# Side-chain replacements in a nanobody against a Pseudonocardia A/B barrel protein

The target is a stress-response A/B barrel domain-containing protein from Pseudonocardia.

Target sequence: MLSHTVLFRLRRPFDDEQRAEFVAALRTFAAEAPLTAGPMTVTVNLGVRDPANARFADAALSATFTDAETFTSYLKHPRHQVLATEVLEPACASWLSLQAEVS

Starting nanobody, numbered sequentially along the chain: QVQLVESGGGLVRPGGSLRLSCAASGSTSGINNMGWYRQAPGKQRELVARIYPRFPPEYADSVKGRFTISRDNAKNAVYLQMNSLKPEDTAVYYCNARVYDDGIYDYWGQGTQVTVSS

A model of the two together, with the target as the first chain:
């Protein structure tokens, strides 16, 4: 099993409505995410710490995949490409992605 | 196929203004976002501004507050209002359109020269 986690930082300035639009787009994608081995989870920074701090992400996606081949197919899937180009590229300043083996 | 034609470049003194226009023609229904890039001699092409359907425009740090991108969807045109021009803004400016179809395609114009000189 492969665990996939991505932490996103939004461009600044981004107001509350623009942030809500981004989160809604992530949740819409996650509800029918292709090729996952279970649900895809969207999480949002609670703002407990200063959200402007560069060390903190604004949101995250988490999912599992059967293997690396399936994950590679997920990255190439048209629905993922639409997310990347219509949502992630326009809204994000940066992201950090991790693929890890689940033991 | 998408064809892009830039216009509005020219010679201007420091502190002046120019407005670039880019018109798209051909199979334009798939154009998602459009932008302006620039390339100075001996440098790599860099993003200047890009306009998106759902999210705010993106600007290079060096042009924030001076340049404004806008789009007329009915005309399939994108504009770049360039104010408070500096010699460092001298470059060939290229229009870009990104089309989503059975893949992701970038289309480029031929470029328009902007020269900022005393």
């Amino acid at each position: 099993m492969l665990s996939h986690t991505v932490l996103f930082r939004l461009r600044r300035p981004f107001d509350d409505e623009q942030r809500a639009e981004f989160v809604a787009a992530l949740r819409t994608f996650a509800a029918e995410a292709p090729l996952t081995a279970g649900p895809m989870t969207v999480t949002v920074n609670l703002g407990v710490r200063d959200p402007a701090n560069a060390r903190f992400a604004d949101a995250a996606l988490s999912a599992t995949f059967t293997d690396a081949e399936t994950f590679t197919s997920y990255l190439k899937h048209p629905r993922h490409q639409v997310l990347a180009t219509e949502v992630l590229e326009p809204a994000c300043a940066s992201w950090l992605s991790l693929q890890a083996e689940v033991s | 196929q998408v064809q892009l034609v830039e216009s509005g470049g020219g010679l201007v003194r420091p502190g002046g203004s120019l407005r670039l226009s880019c018109a798209a023609s051909g199979s334009t229904s798939g154009i998602n976002n459009m932008g302006w890039y620039r390339q100075a001699p001996g440098k790599q092409r860099e993003l200047v501004a890009r306009i998106y359907p759902r999210f705010p425009p993106e600007y290079a740090d060096s042009v924030k507050g001076r340049f404004t991108i806008s789009r007329d969807n009915a005309k399939n045109a994108v504009y770049l209002q360039m104010n408070s021009l500096k010699p460092e803004d001298t470059a060939v400016y290229y229009c870009n359109a990104r089309v989503y179809d059975d893949g992701i395609y970038d289309y480029w114009g031929q470029g328009t020269q902007v020269t900022v000189s005393s």

All structures and binding changes are computational predictions, and none is confirmed by measurement.

## 1. Phe55 to Ile

Binder Phe55, in CDR2, sits among target Phe14, Glu21, Phe22, Val87, Pro90 and Ala91. The Ile variant is predicted to perform worse than the running best, here the starting design. It cannot be placed reliably on the target, probably because a smaller, branched side chain fills this largely nonpolar pocket less well than a ring.

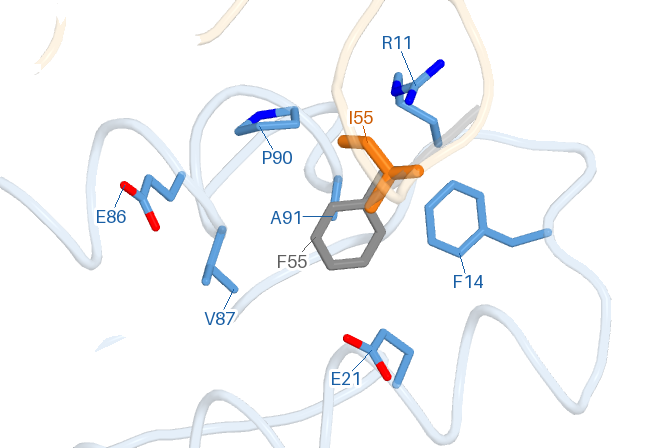
Phe55 to Ile, overlaid on the earlier pose near target Phe14, Val87 and Pro90, with the old side chain gray, the new one orange and target residues blue. In every panel, a dashed line is a polar contact in that particular model; the text follows the consensus of the predictions, so the two can differ.

## 2. Pro56 to Glu

Binder Pro56 rests against target Phe14 and Gln18 and makes a backbone hydrogen bond to target Arg11. Introducing Glu impairs predicted binding. No dependable pose emerges, and a plausible cause is that a carboxylate makes a poor neighbor for the Phe14 ring.

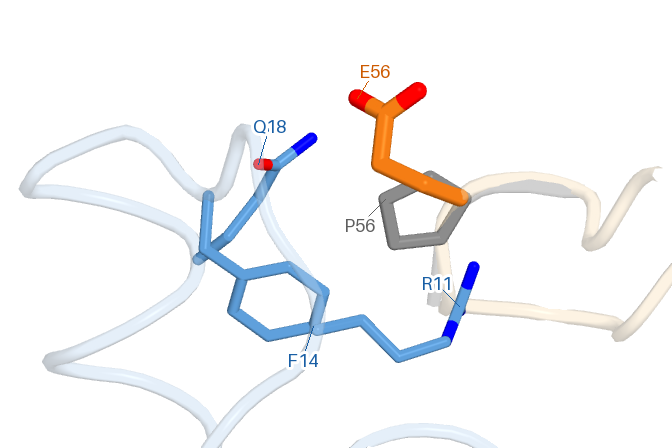
Pro56 to Glu, overlaid on the earlier pose with target Arg11, Phe14 and Gln18.

## 3. Glu58 to Leu

Binder Glu58, in CDR2, lies against target Arg11 without forming a salt bridge. Following its replacement by Leu, the complex shows greatly improved predicted binding, and this variant becomes the running best.

Leu58 keeps the Arg11 contact. Binder Tyr52 gains packing and a hydrogen bond with target Glu89, and binder Asn32 meets target Glu86. Leucine likely suits the aliphatic stem of Arg11, and removing a negative charge may ease the approach to Glu89.

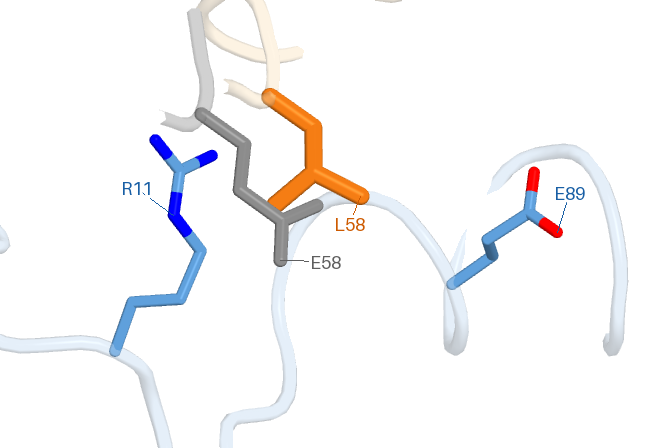
Glu58 to Leu, with target Arg11 and Glu89.

## 4. Asp102 to Gly

Binder Asp102, a CDR3 residue with no persistent target contact, is changed to Gly. Essentially no net effect on binding is predicted, and the replacement is not kept. Binder Arg54 gains packing against target Glu21, but Gly102 stays disengaged, which probably explains the tolerance.

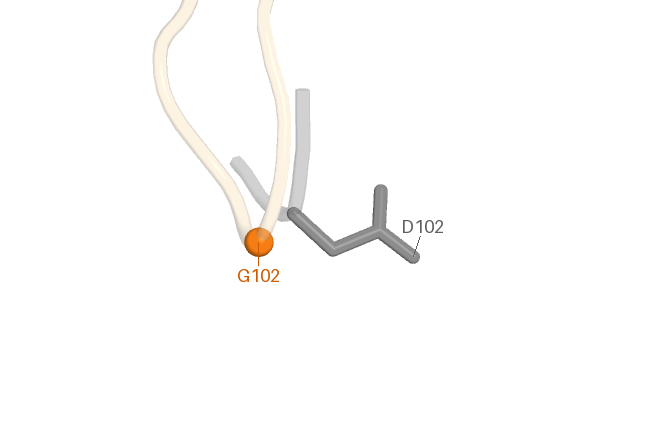
Asp102 to Gly, with no target residue near enough to draw.

## 5. Pro57 to Trp

Binder Pro57, in CDR2, makes a backbone hydrogen bond to target Arg11. With Trp here, predicted affinity is far lower than for the running best. The binding mode becomes uncertain, suggesting that the bulky indole is hard to accommodate in this part of the loop.

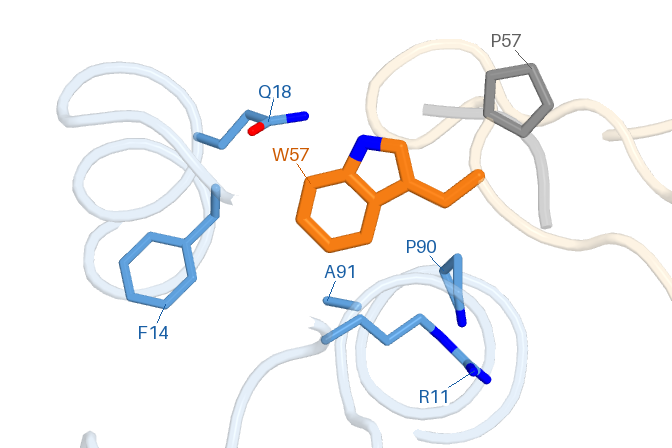
Pro57 to Trp, with target Arg11, Phe14, Gln18 and Pro90.

## 6. Pro57 to Gly

The same binder proline, bonded through its backbone to target Arg11, becomes Gly. This variant is computed to perform worse than the running best. The hydrogen bond survives, so contacts do not explain the loss; glycine may make the loop too flexible.

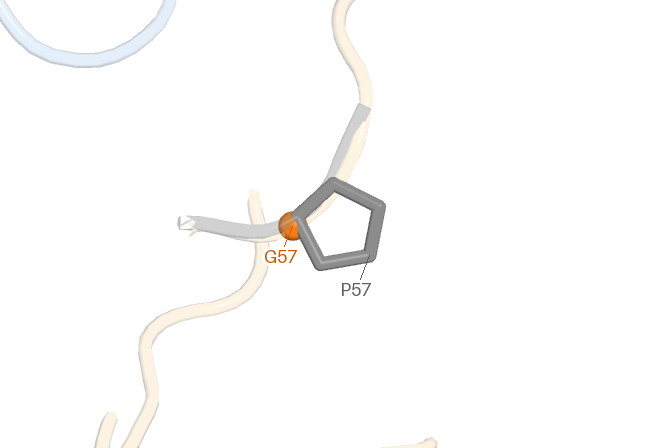
Pro57 to Gly, with no target residue within drawing range.

## 7. Arg54 to Phe, Pro56 to Ser and Leu58 to His

Binder Arg54 forms a salt bridge with target Glu21, Pro56 contacts target Arg11, Phe14 and Gln18, and Leu58 leans on target Arg11. Introduced together, Phe54, Ser56 and His58 severely impair predicted binding. No convincing pose is found. Loss of the salt bridge may contribute, but this trial does not separate the three effects.

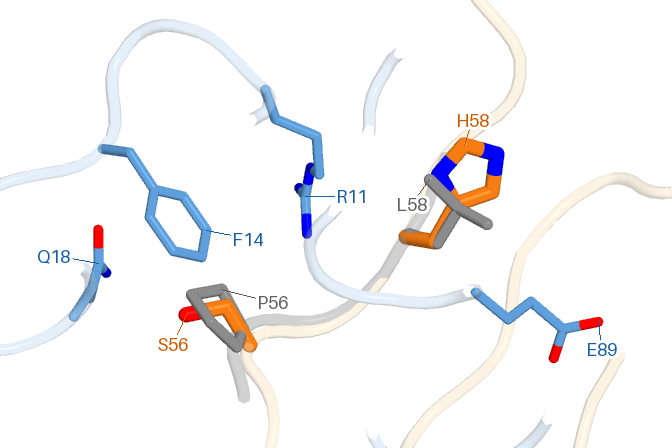
Pro56 to Ser and Leu58 to His, overlaid on the earlier pose with target Arg11, Phe14, Gln18 and Glu89.

## 8. Arg54 to Phe

Binder Arg54, the partner of target Glu21, is now replaced alone. Following the change to Phe, the modelled complex shows severely impaired binding and no well-defined arrangement. An uncharged ring cannot pair with Glu21, so the salt bridge appears important. This replacement could account for trial 7, though its companions there are not thereby shown to be harmless.

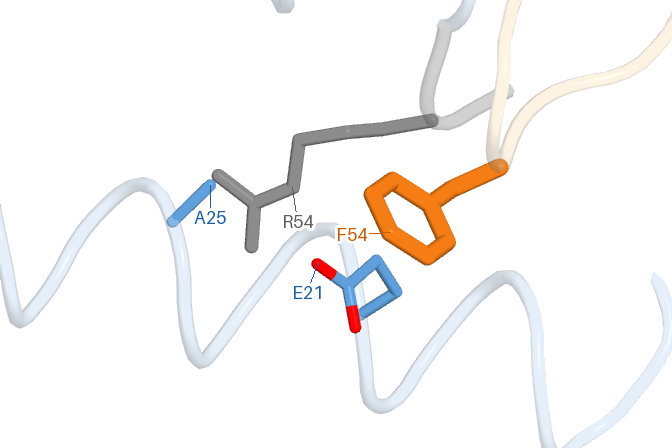
Arg54 to Phe, with target Glu21 and Ala25.

## 9. Pro56 to Leu

Binder Pro56, which contacts target Arg11, Phe14 and Gln18, is changed to Leu. The predicted consequence is weaker binding. Leu56 packs against Gln18 and makes a backbone hydrogen bond to it, but gives up Arg11 and Phe14. Binder Phe55 also loses Phe14, suggesting that proline helps seat its neighbor.

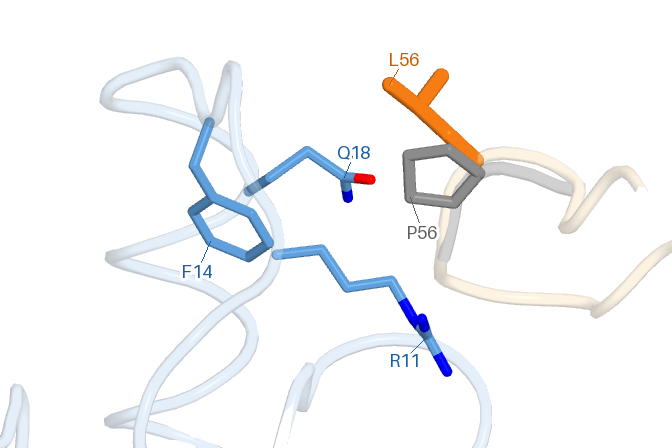
Pro56 to Leu, with target Arg11, Phe14 and Gln18.

## 10. Arg50 to Gln, Tyr52 to Leu and Arg54 to Tyr

In the binder's CDR2, Arg50 grazes target Glu89, Tyr52 hydrogen-bonds to Glu89 and lies against it and target Pro90, and Arg54 pairs with target Glu21. For the variant with Gln50, Leu52 and Tyr54, computed affinity is far lower than for the running best. No reliable pose remains. Removing two positive charges and a hydrogen bond beside target glutamates is a likely cause, although the individual shares are unknown.

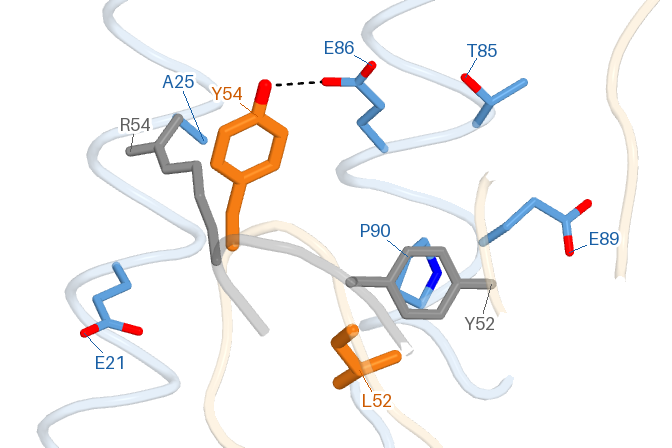
Tyr52 to Leu and Arg54 to Tyr, with target Glu21, Ala25, Glu89 and Pro90.

## 11. Pro56 to Arg

Arg replaces binder Pro56, the contact for target Arg11, Phe14 and Gln18. The variant is predicted to perform on par with the running best and is not kept.

As with Leu, the backbone hydrogen bond moves to Gln18 and binder Phe55 loses Phe14. However, Arg56 also hydrogen-bonds to the backbone of target Pro13, and binder Arg54 gains a backbone hydrogen bond to Gln18. These additions may offset the loss of proline.

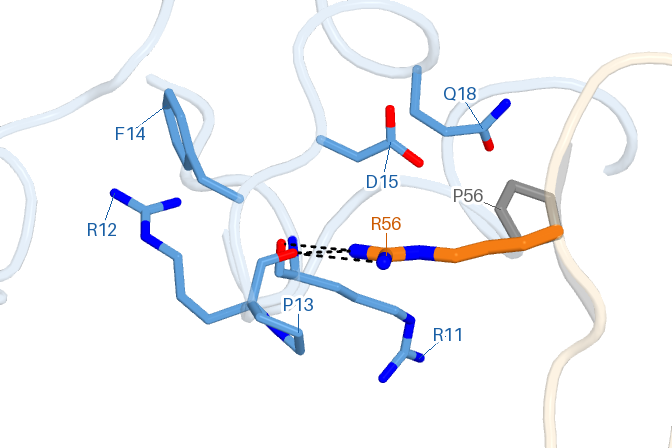
Pro56 to Arg, with target Arg11, Pro13, Phe14 and Gln18.

## 12. Tyr100 to Leu, Ile104 to Val and Asp106 to Glu

In CDR3 of the running best, Tyr100 touches target Val82, Ile104 touches target Gln81, and Asp106 has no lasting contact. Introducing Leu100, Val104 and Glu106 improves predicted binding, and all three are carried forward.

Leu100 meets target Glu86, Val104 spans target Gln81, Val82 and Thr85, and Glu106 remains unengaged. Binder Asn33 gains a hydrogen bond to Glu86, while binder Arg54 and Leu58 gain packing against target Glu21 and Glu89, respectively. Binder Asn32 loses its packing against Glu86, as does Tyr52 against Glu89. Smaller side chains may let CDR3 settle against the target helix, but no single replacement can be credited.

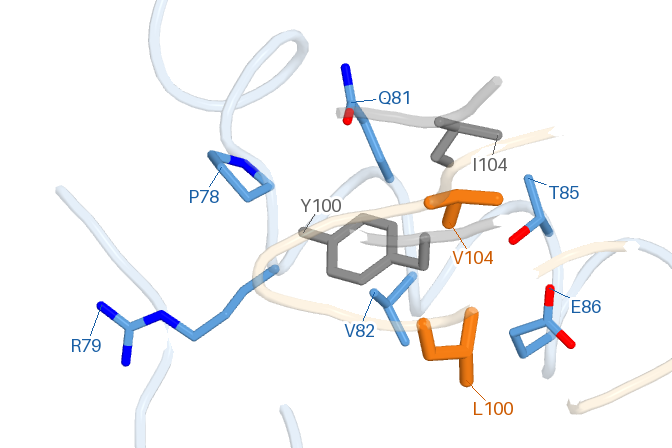
Tyr100 to Leu and Ile104 to Val, with target Gln81, Val82, Thr85 and Glu86.

## 13. Asp102 to Gly

Binder Asp102 now rests on target Pro78. Following its replacement by Gly, the complex shows roughly unchanged predicted binding, and Asp is retained. Gly102 only skims target Pro78, Arg79 and Val82, so the aspartate's contact seems to contribute little.

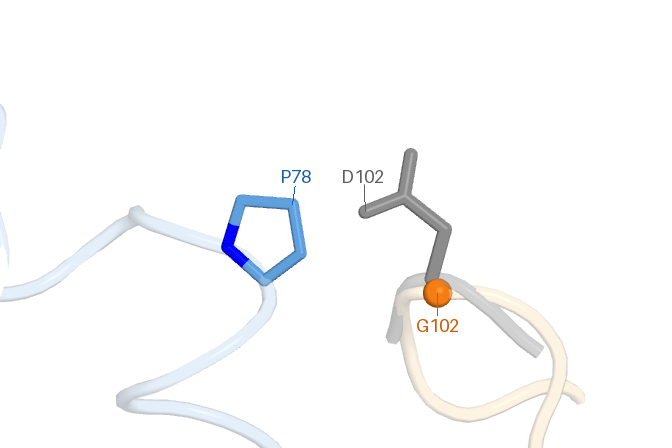
Asp102 to Gly, with target Pro78.

## 14. Leu58 to Phe

Binder Leu58, packed against target Arg11 and Glu89, is changed to Phe. The expected result is impaired binding. Phe58 only brushes Arg11, and the binder loses the Asn33 hydrogen bond to target Glu86, along with packing of Arg54 against target Glu21 and Arg98 against target Thr85. The rigid ring probably fits less well and shifts the binder.

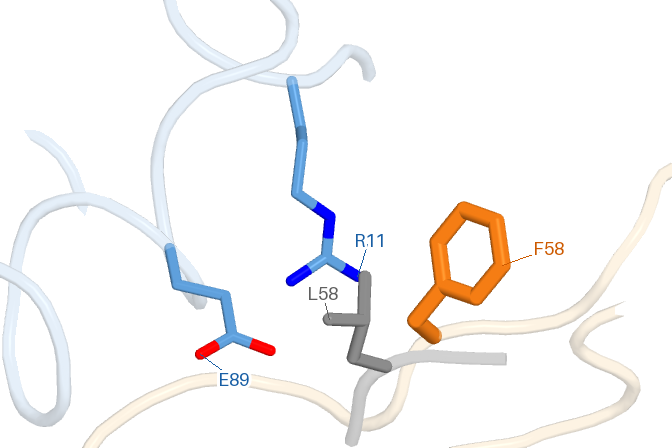
Leu58 to Phe, with target Arg11 and Glu89.

## 15. Phe55 to Arg, Leu58 to Tyr and Asp102 to Asn

Binder Phe55 fills the pocket around target Phe22 and Val87, Leu58 contacts target Arg11 and Glu89, and Asp102 touches target Pro78. With Arg55, Tyr58 and Asn102, predicted affinity falls far below that of the running best. The variant has no trustworthy pose. A charge in the nonpolar pocket and a ring at position 58 are both plausible causes, but neither is isolated here.

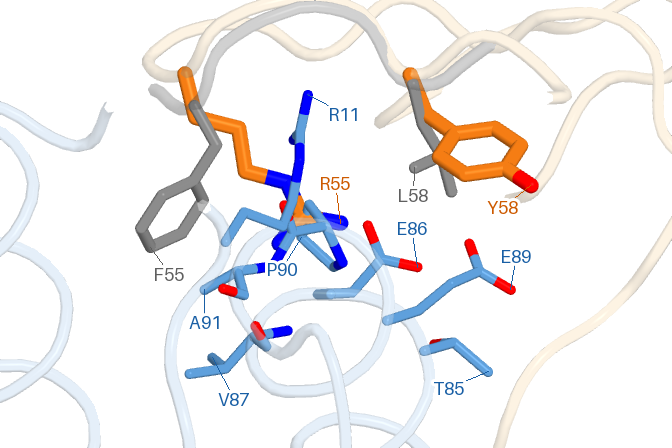
Phe55 to Arg and Leu58 to Tyr, overlaid on the earlier pose with target Arg11, Val87, Glu89 and Pro90.

## 16. Gly103 to Phe

Binder Gly103, in CDR3, makes marginal contact with target Pro78, Gln81 and Val82. The Phe variant is predicted to perform worse than the running best. Its ring reaches Pro78, but binder Leu58 and Arg98 lose packing against target Glu89 and Thr85, respectively. The added bulk seems to cost more elsewhere than it gains locally.

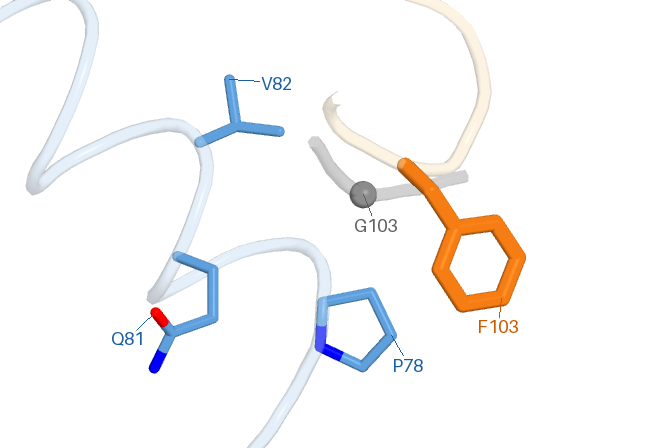
Gly103 to Phe, with target Pro78, Gln81 and Val82.

## 17. Pro57 to Glu

Binder Pro57 still makes its backbone hydrogen bond to target Arg11. Introducing Glu has little effect on predicted binding, and Pro is retained. The bond persists, and binder Arg98 gains a hydrogen bond to the backbone of target Thr85. Proline thus appears dispensable, perhaps because Glu avoids both the flexibility of Gly and the bulk of Trp.

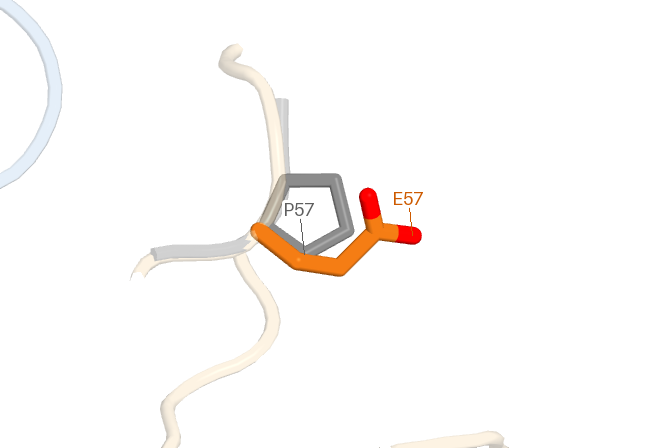
Pro57 to Glu, with no target residue close enough to show.

## 18. Gly103 to Tyr

Binder Gly103 lies at the fringe of target Pro78, Gln81 and Val82. Following its replacement by Tyr, the modelled complex shows impaired binding. Tyr103 settles on Pro78, while binder Asn32 loses a hydrogen bond to target Glu86 and binder Arg98 loses packing against target Thr85. As with Phe, a ring here probably displaces other contacts.

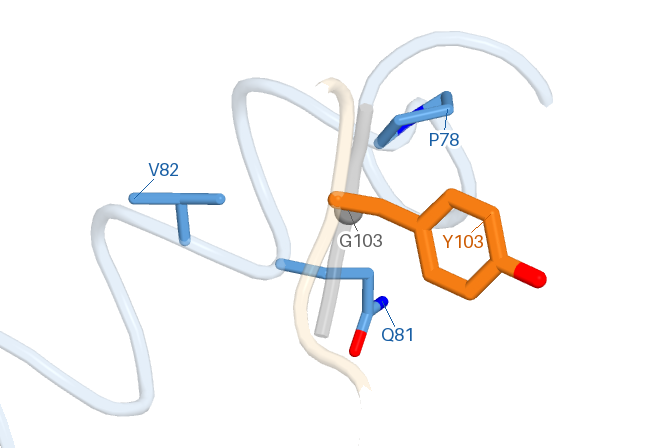
Gly103 to Tyr, with target Pro78, Gln81 and Val82.

## 19. Asn32 to Leu

Binder Asn32, in CDR1, hydrogen-bonds to target Glu86 and is changed to Leu. Enhanced binding is predicted, and the variant becomes the running best.

Leu32 packs against Glu86, binder Asn33 gains hydrogen bonds to the backbone and side chain of target Thr85, and binder Tyr52 regains packing against target Glu89. Binder Arg98 loses a salt bridge with Glu86 and its packing against Thr85, and binder Leu100 leaves Glu86. The new packing and hydrogen bonds apparently outweigh these losses.

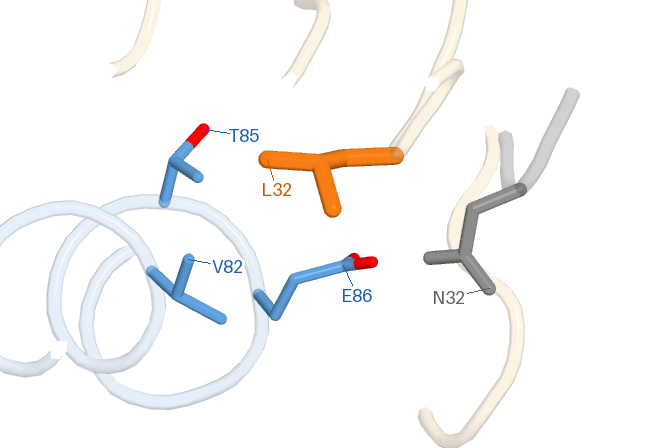
Asn32 to Leu, with target Val82, Thr85 and Glu86.

## Final design and target preferences

The best design combines Asn32 to Leu, Glu58 to Leu, Tyr100 to Leu, Ile104 to Val and Asp106 to Glu. It is predicted to bind far better than the starting nanobody, with a confidently modelled interface.

Final sequence: QVQLVESGGGLVRPGGSLRLSCAASGSTSGILNMGWYRQAPGKQRELVARIYPRFPPLYADSVKGRFTISRDNAKNAVYLQMNSLKPEDTAVYYCNARVLDDGVYEYWGQGTQVTVSS

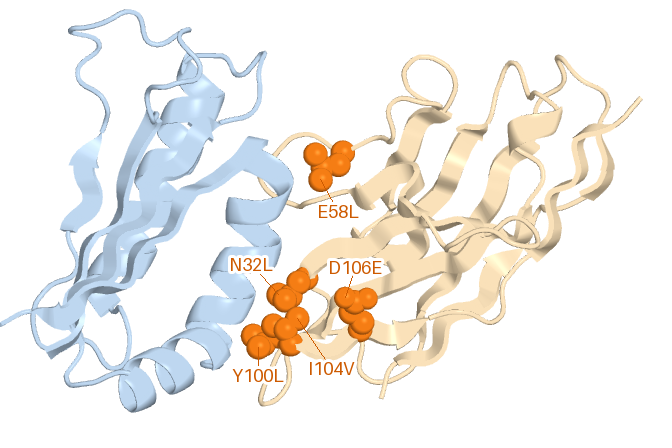
The whole final complex, with the target pale blue, the binder pale orange and side chains that differ from the start as orange spheres.

The predictions favor an interface carried by the binder's CDR2. Aromatic Phe55 fills the target's nonpolar pocket, and positive Arg54 pairs with target Glu21. Binder Arg50 and Tyr52 offer target Glu89 a salt bridge and a hydrogen bond, although neither is tested alone. Aliphatic Leu58 lies against target Arg11, Glu89 and Pro90. Between these anchors the loop backbone bonds to the target, with Pro or Arg accepted at binder position 56 and Pro or Glu at 57.

Along the target helix from Gln81 to Glu86, the predictions favor moderate aliphatic side chains on the binder: Leu32 and, as part of a joint change, Leu100 and Val104. Binder Asn33 and Arg98 supply hydrogen bonds to target Thr85, while position 102 accepts Asp or Gly.

They disfavor replacing binder Arg54 with an aromatic residue or Phe55 with Ile. They also weigh against Glu or Leu at 56, Gly or Trp at 57, Glu or Phe at 58, and an aromatic ring in place of Gly103.